Designing a minibinder against a Halobellus LUD domain

The target is a LUD domain-containing protein from Halobellus, possibly one domain of a longer chain.

Target sequence: MKTDSVDDFASSLSEAGGEYTRTTAREFETALSAAVELPAVGAPLGLDSVSLGGTDVQLPPTPRLLLEAETGVTRVHGGVIEHGSFVIRSDETGTEPVSLYPPKHVGVLRASDLHDDFDATASWLDGEFQSGRDSAVVATGASATADMGKIVDGVHGPQTVHAIILTDR

The starting minibinder has 77 residues: MRRRRRRRRYVQVVVELRDPNILRIRLPRPDEPPPVEEKRERVRARAEALLRGADPRERRTLARFLELALRLIEYFR

Computed backbone of the complex, before any changes:
């Protein structure tokens, strides 16, 4: 059972400035609606029991939708418990730009996708690269305030980060 | 079978600090496999550049990400 791991991840995420909701697959759409600020764009979650179909999240992600969106919704493929980090692998469905370009990122992850630390994360990434993936992003917490120099340089990364954690997956 | 040995020797990576709180890891381009020490030097230099604009919270996050980057470079050496 991953209850203690979820608590530890949520604590680390909160310390890094992120928000979270624990939910189940059954309650997913309610949790999503509460976390999302419209207009919202998404990439396919790739999960059996939850999807973005029938929600207010628009798919597929086009350049116009990315530019207009307040929220990007994606799968998060791993969570690093020690640091509260999201691990997001690249794909051809737009997951990376959807996770980084809108000012808010809502990441959907399963409790079973939590990793203890950097070493466990590296081992998982090794498996992903062997299977044909070619990149991943590790992101920790929300971006700092708007007075950062990186905003002047075309800031990458969301100002608000929210994890929806599927505790029954 | 030799899957475990081939996978270890096959995978090389590039680690990029994109922002104080965002790290990218990827496979290198065909002409890009620098020595491990050069990879470490690049990451340290990038971290120093990011520190110049970082507030105290960002400095803590960046320190953790520098540690992560160096561990990833070592793991995939």
């Amino acid at each position: 059972m991953k209850t203690d791991s979820v608590d530890d991840f949520a604590s680390s995420l909160s310390e890094a400035g992120g928000e979270y909701t624990r939910t189940t697959a059954r309650e997913f759409e309610t949790a999503l609606s509460a976390a999302v600020e419209l207009p919202a764009v998404g990439a396919p979650l790739g999960l059996d029991s939850v999807s973005l179909g029938g929600t207010d999240v628009q798919l597929p992600p086009t350049p116009r939708l990315l530019l207009e969106a307040e929220t990007g919704v994606t799968r998060v493929h791993g969570g690093v418990i020690e640091h509260g980090s999201f691990v997001i692998r690249s794909d051809e469905t737009g997951t990376e730009p959807v996770s980084l370009y809108p000012p808010k990122h809502v990441g959907v992850l399963r409790a079973s996708d939590l990793h203890d630390d950097f070493d466990a994360t590296a081992s998982w990434l090794d498996g992903e690269f062997q299977s044909g993936r070619d990149s991943a992003v590790v992101a920790t917490g929300a971006s700092a305030t708007a007075d950062m120099g990186k905003i002047v340089d075309g800031v990458h990364g969301p100002q608000t980060v929210h994890a929806i954690i599927l505790t029954d997956r | 079978m030799r899957r475990r040995r081939r996978r270890r020797r096959y995978v090389q990576v590039v680690v990029e600090l994109r922002d104080p709180n965002i790290l990218r890891i990827r496979l290198p381009r065909p002409d890009e496999p620098p020595p491990v020490e050069e990879k470490r030097e690049r990451v340290r230099a990038r971290a120093e550049a990011l520190l110049r604009g970082a507030d105290p919270r960002e400095r803590r996050t960046l320190a953790r990400f520098l540690e992560l980057a160096l561990r990833l470079i070592e793991y995939f050496r």

The site comprises a target strand from Ser135 to Thr140, its flanking loops, and nearby helices, including one bearing Phe118, Ala122, Leu125 and Phe129. The binder pairs its second strand with the target strand and lays its second helix alongside. All structures and binding effects here are computed, and none is measured.

Each trial mutates the binder and compares it with the parent sequence, the best design so far.

Problem 1. What does Arg8Lys + Ile25Ala do to the starting design?

Solution. It is predicted to diminish binding, and the parent stays. Loop residue Arg8 only grazes target Gln130, whereas strand residue Ile25 rests against target Leu125, Phe129 and Ala136. Alanine may be too small for this hydrophobic patch, but the variant has no reliable pose to confirm that.

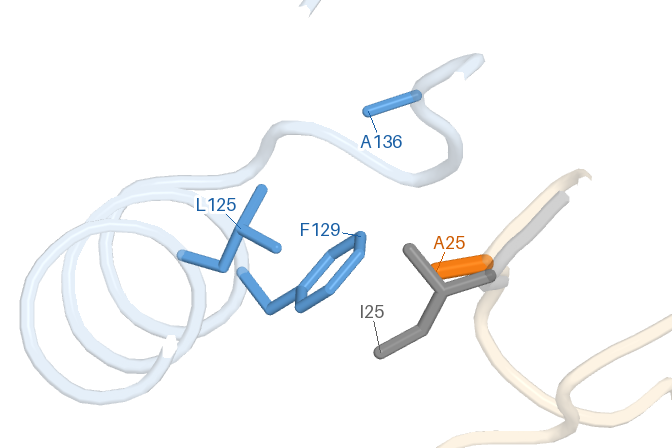
Ile25Ala beside target Leu125, Phe129 and Ala136, with the old side chain gray, the new one orange and target residues blue. Throughout, dashed lines are the polar contacts of just the one model drawn; the text follows the consensus of the predictions, so the two can differ.

Problem 2. How does Asn21Tyr + Leu23Lys fare?

Solution. The variant is predicted to bind more weakly and is dropped. In the parent, loop residue Asn21 hydrogen-bonds to the backbone of target Thr140 and Gly141, and strand residue Leu23 pairs with and leans on target Val138. A bulky ring or a charge beside valine could disrupt this, though the new placement is uncertain.

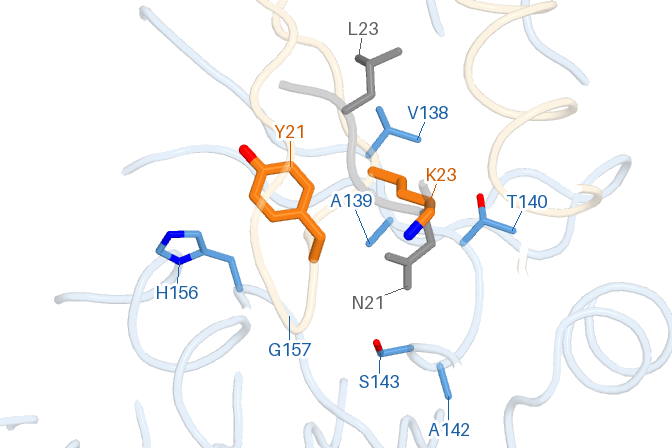
Asn21Tyr + Leu23Lys, laid onto the parent's pose, near target Val138, Ala139 and Thr140.

Problem 3. What follows from Arg8Lys + Ile22Ala?

Solution. By the model, this design is less likely to bind, so the parent remains. Strand residue Ile22 lightly contacts target Leu100, Ala139 and their neighbors, and alanine would offer less hydrophobic surface. No dependable pose emerges, and Arg8Lys, shared with trial 1, could also be responsible.

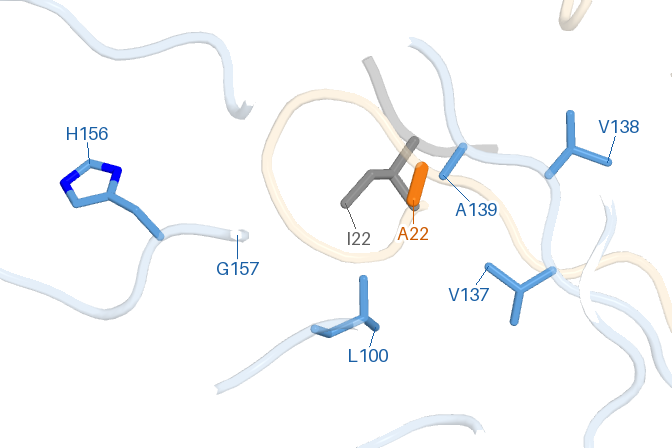
Ile22Ala near target Leu100, Val137, Ala139 and Gly157.

Problem 4. What is the effect of Asn21Thr + Leu68Asn?

Solution. It is predicted to be strongly deleterious and is discarded. Helix residue Leu68 lies against target Phe118 and Val138, nonpolar side chains that cannot satisfy an amide's hydrogen bonds. Threonine may also alter the loop's bonds to target Thr140 and Gly141. With the pose unresolved, both explanations are tentative.

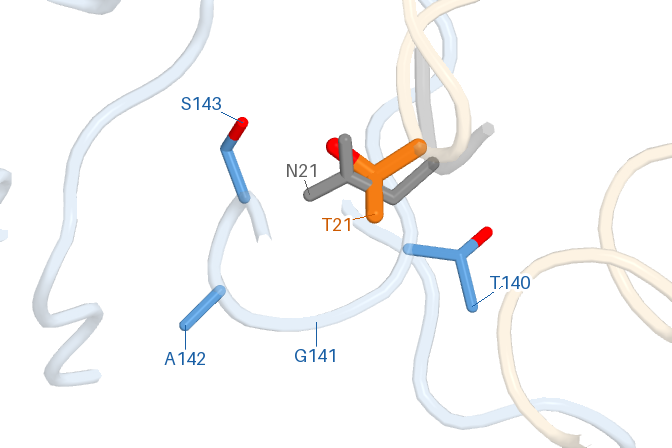
Asn21Thr beside target Thr140 and Gly141.

Problem 5. How does Val11Ile + Phe65Leu compare with the parent?

Solution. It is predicted to boost binding greatly and becomes the parent sequence. The longer loop residue Ile11 keeps target Phe129 and reaches Gln130, to which binder Arg9 gains a backbone hydrogen bond. On the helix, Phe65 presses against target Val138, Ala139 and Thr140, while leucine only brushes Val138 and Thr140. Better loop contact or an easier helix fit could explain the gain.

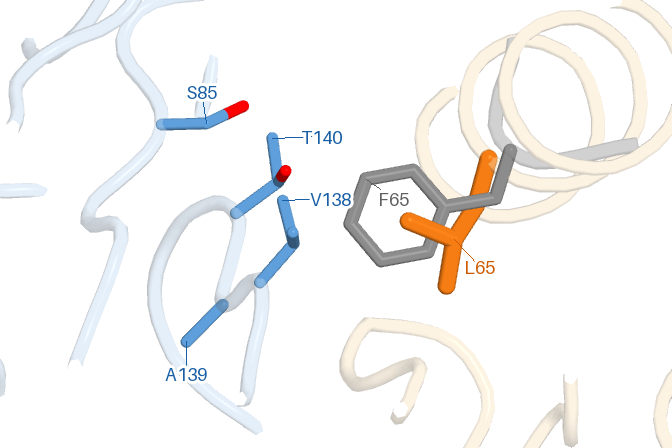
Phe65Leu near target Val138, Ala139 and Thr140.

Problem 6. What happens with Arg26Gln + Tyr75Phe?

Solution. Much weaker binding is predicted, and the parent is kept. Strand residue Arg26 lies against target Ser135, and helix residue Tyr75 against target Phe118, Ala122 and Asp126. The mutations remove a charge and a hydroxyl near polar groups, but the model cannot place the variant reliably, leaving the cause open.

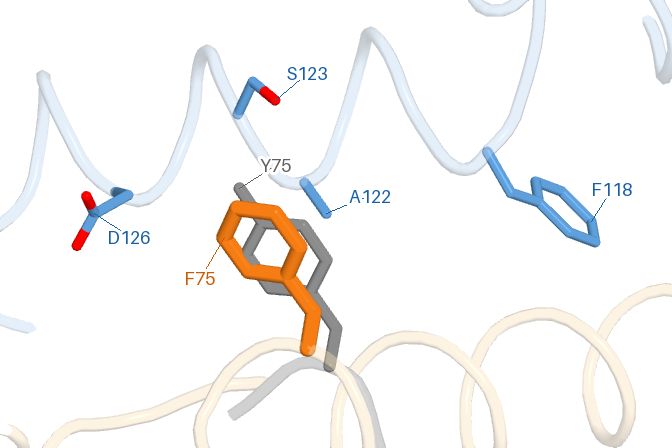
Tyr75Phe near target Phe118, Ala122 and Asp126.

Problem 7. What does Arg9Tyr + Leu27Gln do?

Solution. The pair is predicted to diminish binding sharply and is not retained. Tyr9 loses the backbone bond to target Gln130. Loop residue Gln27 still pairs with target Asp134, but trades leucine's side-chain packing for hydrogen bonds to the backbone of target Phe129 and Arg133. Binder Leu23 and Ile25 also lose packing, suggesting that polar bonds poorly replace hydrophobic contact here.

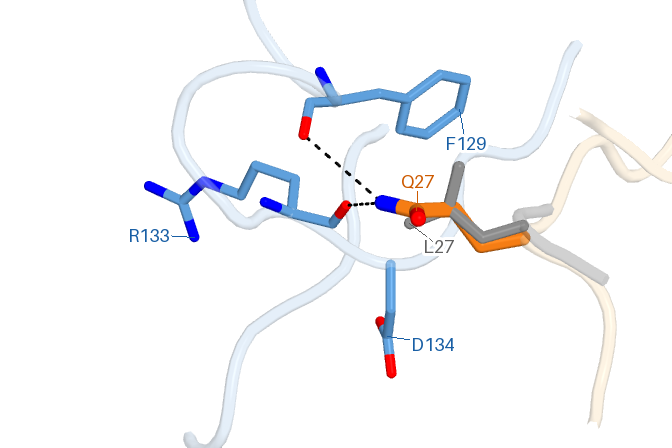
Leu27Gln beside target Phe129, Arg133 and Asp134.

Problem 8. What comes of Ile25Val + Thr61Asn?

Solution. This variant is predicted to bind far more tightly and takes over as the parent sequence. Val25 gives up side-chain contact with target Leu125 and Ala136 but keeps Phe129 and the strand pairing. Helix residue Thr61 simply rests on target Thr140, whereas asparagine hydrogen-bonds to the backbone of both Ala16 and Thr140. Binder Ile22 and Arg57 also settle against target Leu100 and Ala16, respectively. The amide bridge is a plausible cause, though neither mutation is tried alone.

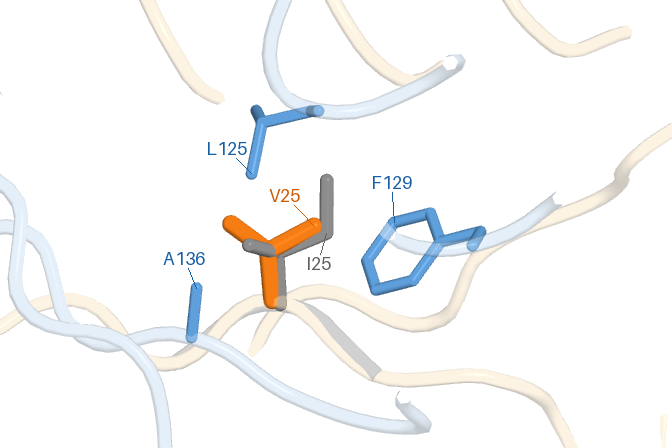
Ile25Val beside target Leu125, Phe129 and Ala136.

Problem 9. How does Arg7Gly + Leu68Asp fare?

Solution. It is predicted to be deleterious, leaving the parent in place. Loop position 7 has no lasting target contact either way. Asp68 keeps target Phe118 and hydrogen-bonds to His83, but loses Val138 and brings its negative charge near Glu82. Together with trial 4, this suggests that position 68 needs a nonpolar side chain.

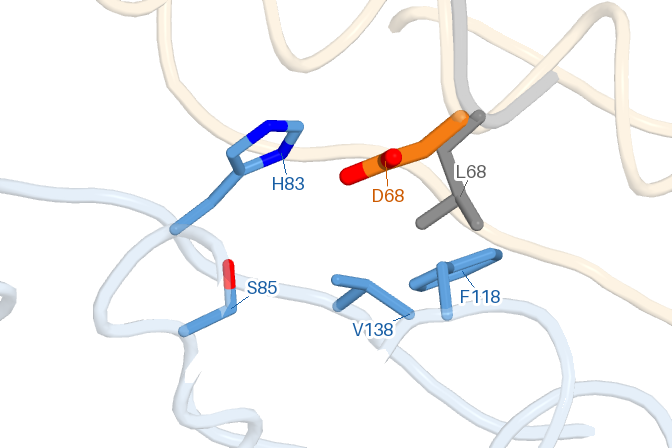
Leu68Asp near target His83, Phe118 and Val138.

Problem 10. What is predicted for Arg64Ala + Phe76Asn?

Solution. The design is far less likely to bind, by the model, and is set aside. On the helix, Ala64 keeps target His83 and adds Phe118, but Asn76 loses the ring's contacts with target Leu125 and Asp126. Binder Leu72 and Tyr75 also leave target Phe118. Removing the large hydrophobic ring probably loosens this end of the helix.

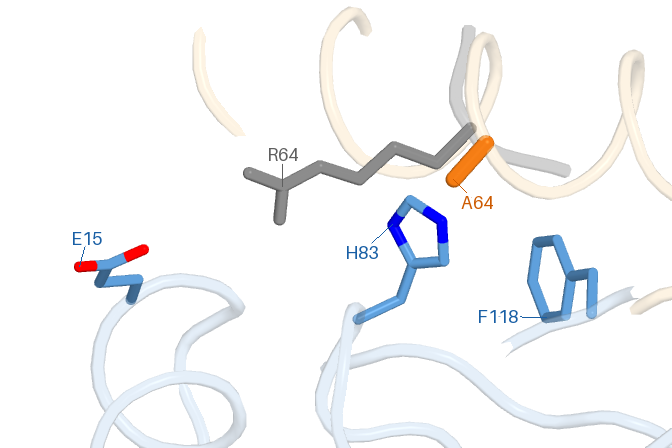
Arg64Ala near target Glu15, His83 and Phe118.

Problem 11. What does Asn21Thr + Asp55Thr change?

Solution. It is predicted to diminish binding, so the parent stands. Thr21 keeps backbone pairing with target Thr140 and touches Gly141, but lacks asparagine's side-chain bond to the Thr140 backbone. Loop position 55 skims target Ala144 before and after. The missing amide is the likelier cause, consistent with trials 2 and 4.

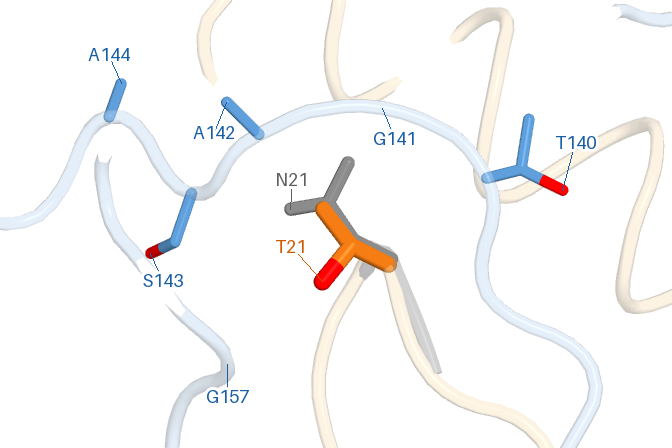
Asn21Thr beside target Thr140, Gly141 and Ala144.

Problem 12. What is the result of Asp55Ser + Arg64Ile?

Solution. The pair is predicted to be neutral and is not carried forward. Ser55 still just reaches target Ala144. Ile64 keeps target His83 and gains Phe118, which binder Leu72 and Tyr75 lose. Arginine seems dispensable at position 64, which strengthens the case against Phe76Asn in trial 10.

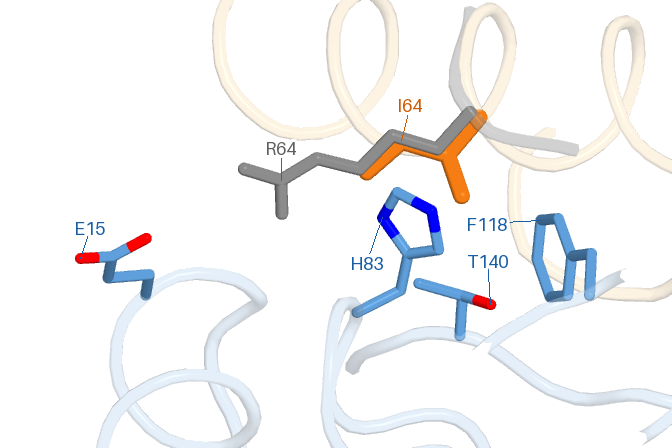
Arg64Ile near target His83, Phe118 and Thr140.

Problem 13. How does Glu41Ala + Asn61Ser compare?

Solution. It is predicted to bind much more weakly, and the parent is unchanged. Position 41, on the first helix, makes no persistent target contact. Ser61 still bonds to target Thr140 but loses Ala16. Like the original threonine, serine seems too short to bridge the two, although Glu41Ala could affect the binder's fold.

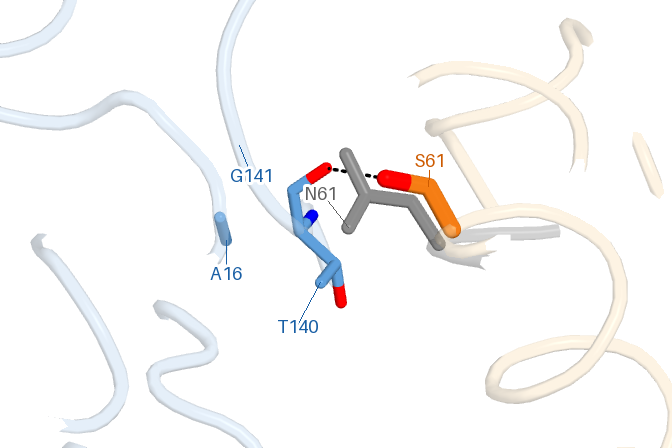
Asn61Ser near target Ala16, Thr140 and Gly141.

Problem 14. What does Arg60Thr + Arg71Ile do?

Solution. Predicted binding is about the same, and the parent is retained. Thr60 loses a faint contact with target Glu15, while Ile71 meets target Phe118 as arginine does. Contacts elsewhere are both gained and lost. Neither helix position appears to need its positive charge.

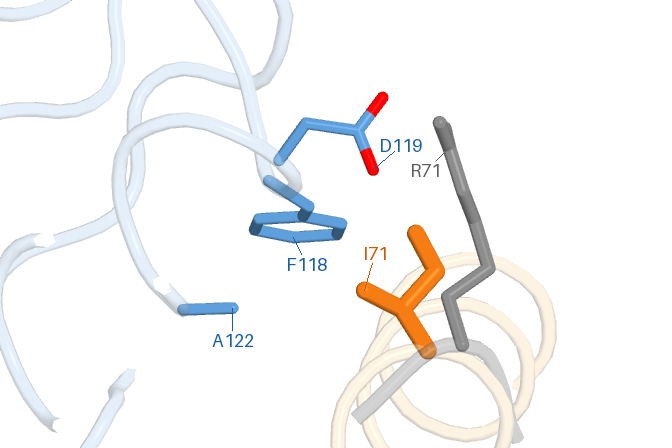
Arg71Ile near target Phe118, Asp119 and Ala122.

Problem 15. What follows from Arg8Asn + Leu72Ile?

Solution. The pair is predicted to be deleterious and is dropped. Position 8 remains marginal at target Gln130. Helix residue Leu72 spans target Phe118, Ala122 and Leu125, but isoleucine keeps only Leu125. Branching nearer the backbone probably fits this patch less well.

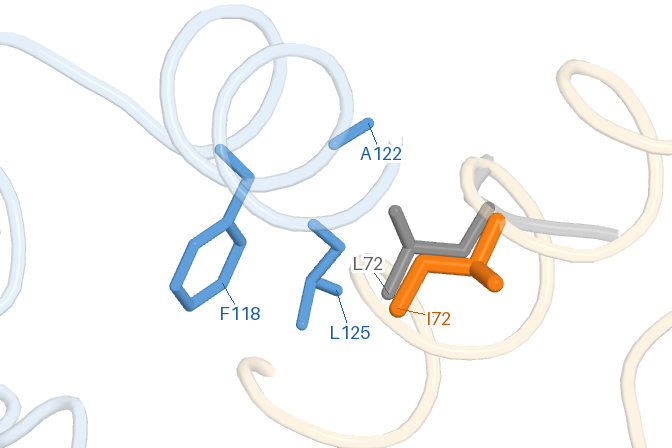
Leu72Ile beside target Phe118, Ala122 and Leu125.

Problem 16. What is the effect of Leu23Ile + Arg57His?

Solution. It is predicted to diminish binding greatly, so the parent stays. Ile23 preserves backbone pairing with target Val138. Helix residue His57 keeps target Ala16 and bonds to its backbone, but loses arginine's contact with Gly17. Binder Asn21 and Asn61 each lose an interaction with target Thr140, hinting at a local shift that either mutation could cause.

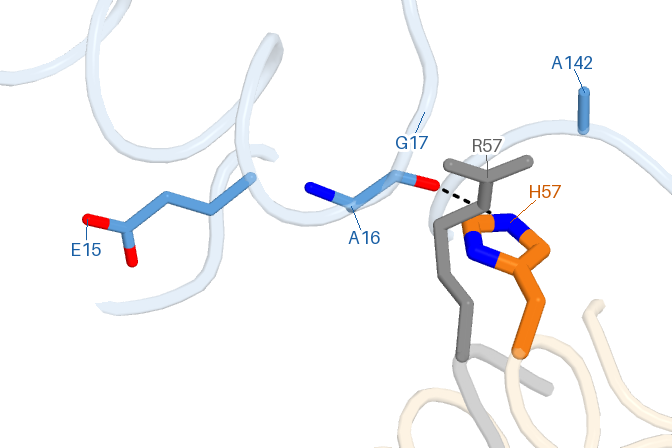
Arg57His near target Glu15, Ala16 and Gly17.

Problem 17. How does Leu65His + Leu72Met fare?

Solution. By the model, it is much less likely to bind, and it is not kept. His65 hydrogen-bonds to target Thr140 and touches Ala139 but loses Val138. Met72 exchanges target Phe118 for Thr121, and binder Arg71 and Tyr75 lose Phe118 too. A polar ring at 65 and lost contact with Phe118 may both contribute.

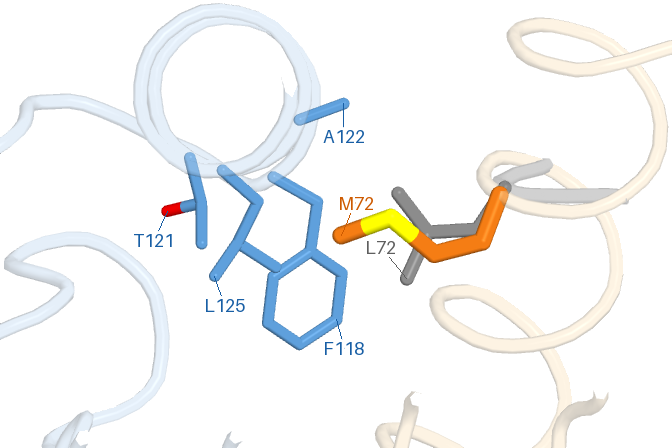
Leu72Met beside target Phe118, Thr121, Ala122 and Leu125.

The best design comes from trial 8 and carries Val11Ile + Ile25Val + Thr61Asn + Phe65Leu. It has a confidently modelled interface and is predicted to bind far more tightly than the starting design.

Final sequence: MRRRRRRRRYIQVVVELRDPNILRVRLPRPDEPPPVEEKRERVRARAEALLRGADPRERRNLARLLELALRLIEYFR

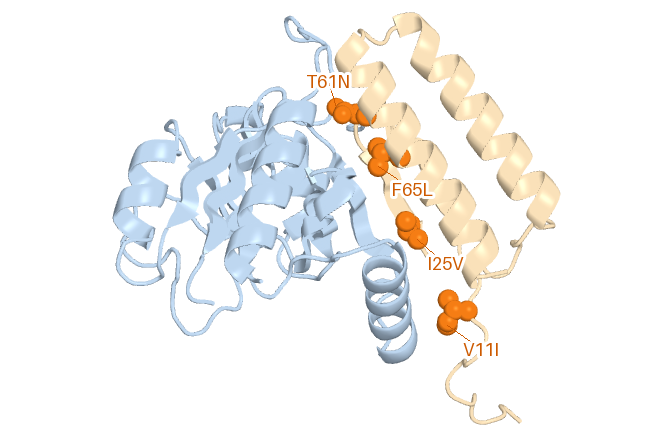
The final complex, with the target pale blue, the binder pale orange and side chains that differ from the start as orange spheres.

For this target, the predictions favor backbone pairing from binder positions 21, 23, 25 and 27 to target Thr140, Val138, Ala136 and Asp134. They favor asparagine at 21 and 61, where amides reach the target backbone, with Asn61 linking Ala16 and Thr140. Elsewhere they mostly favor hydrophobic side chains: binder Ile11, Val25 and Leu27 around target Phe129, and binder Leu65, Leu68, Leu72 and Phe76 across target Val138, Phe118 and Leu125.

Binder positions 55, 60, 64 and 71 appear tolerant, while Ile22, Leu23, Arg26, Arg57 and Tyr75 are safer kept. Because every mutation comes paired, these preferences are inferences. The predictions disfavor polar residues in the hydrophobic contacts, negative charge near target Glu82, short side chains at 61 and replacements for Leu72 that lose target Phe118.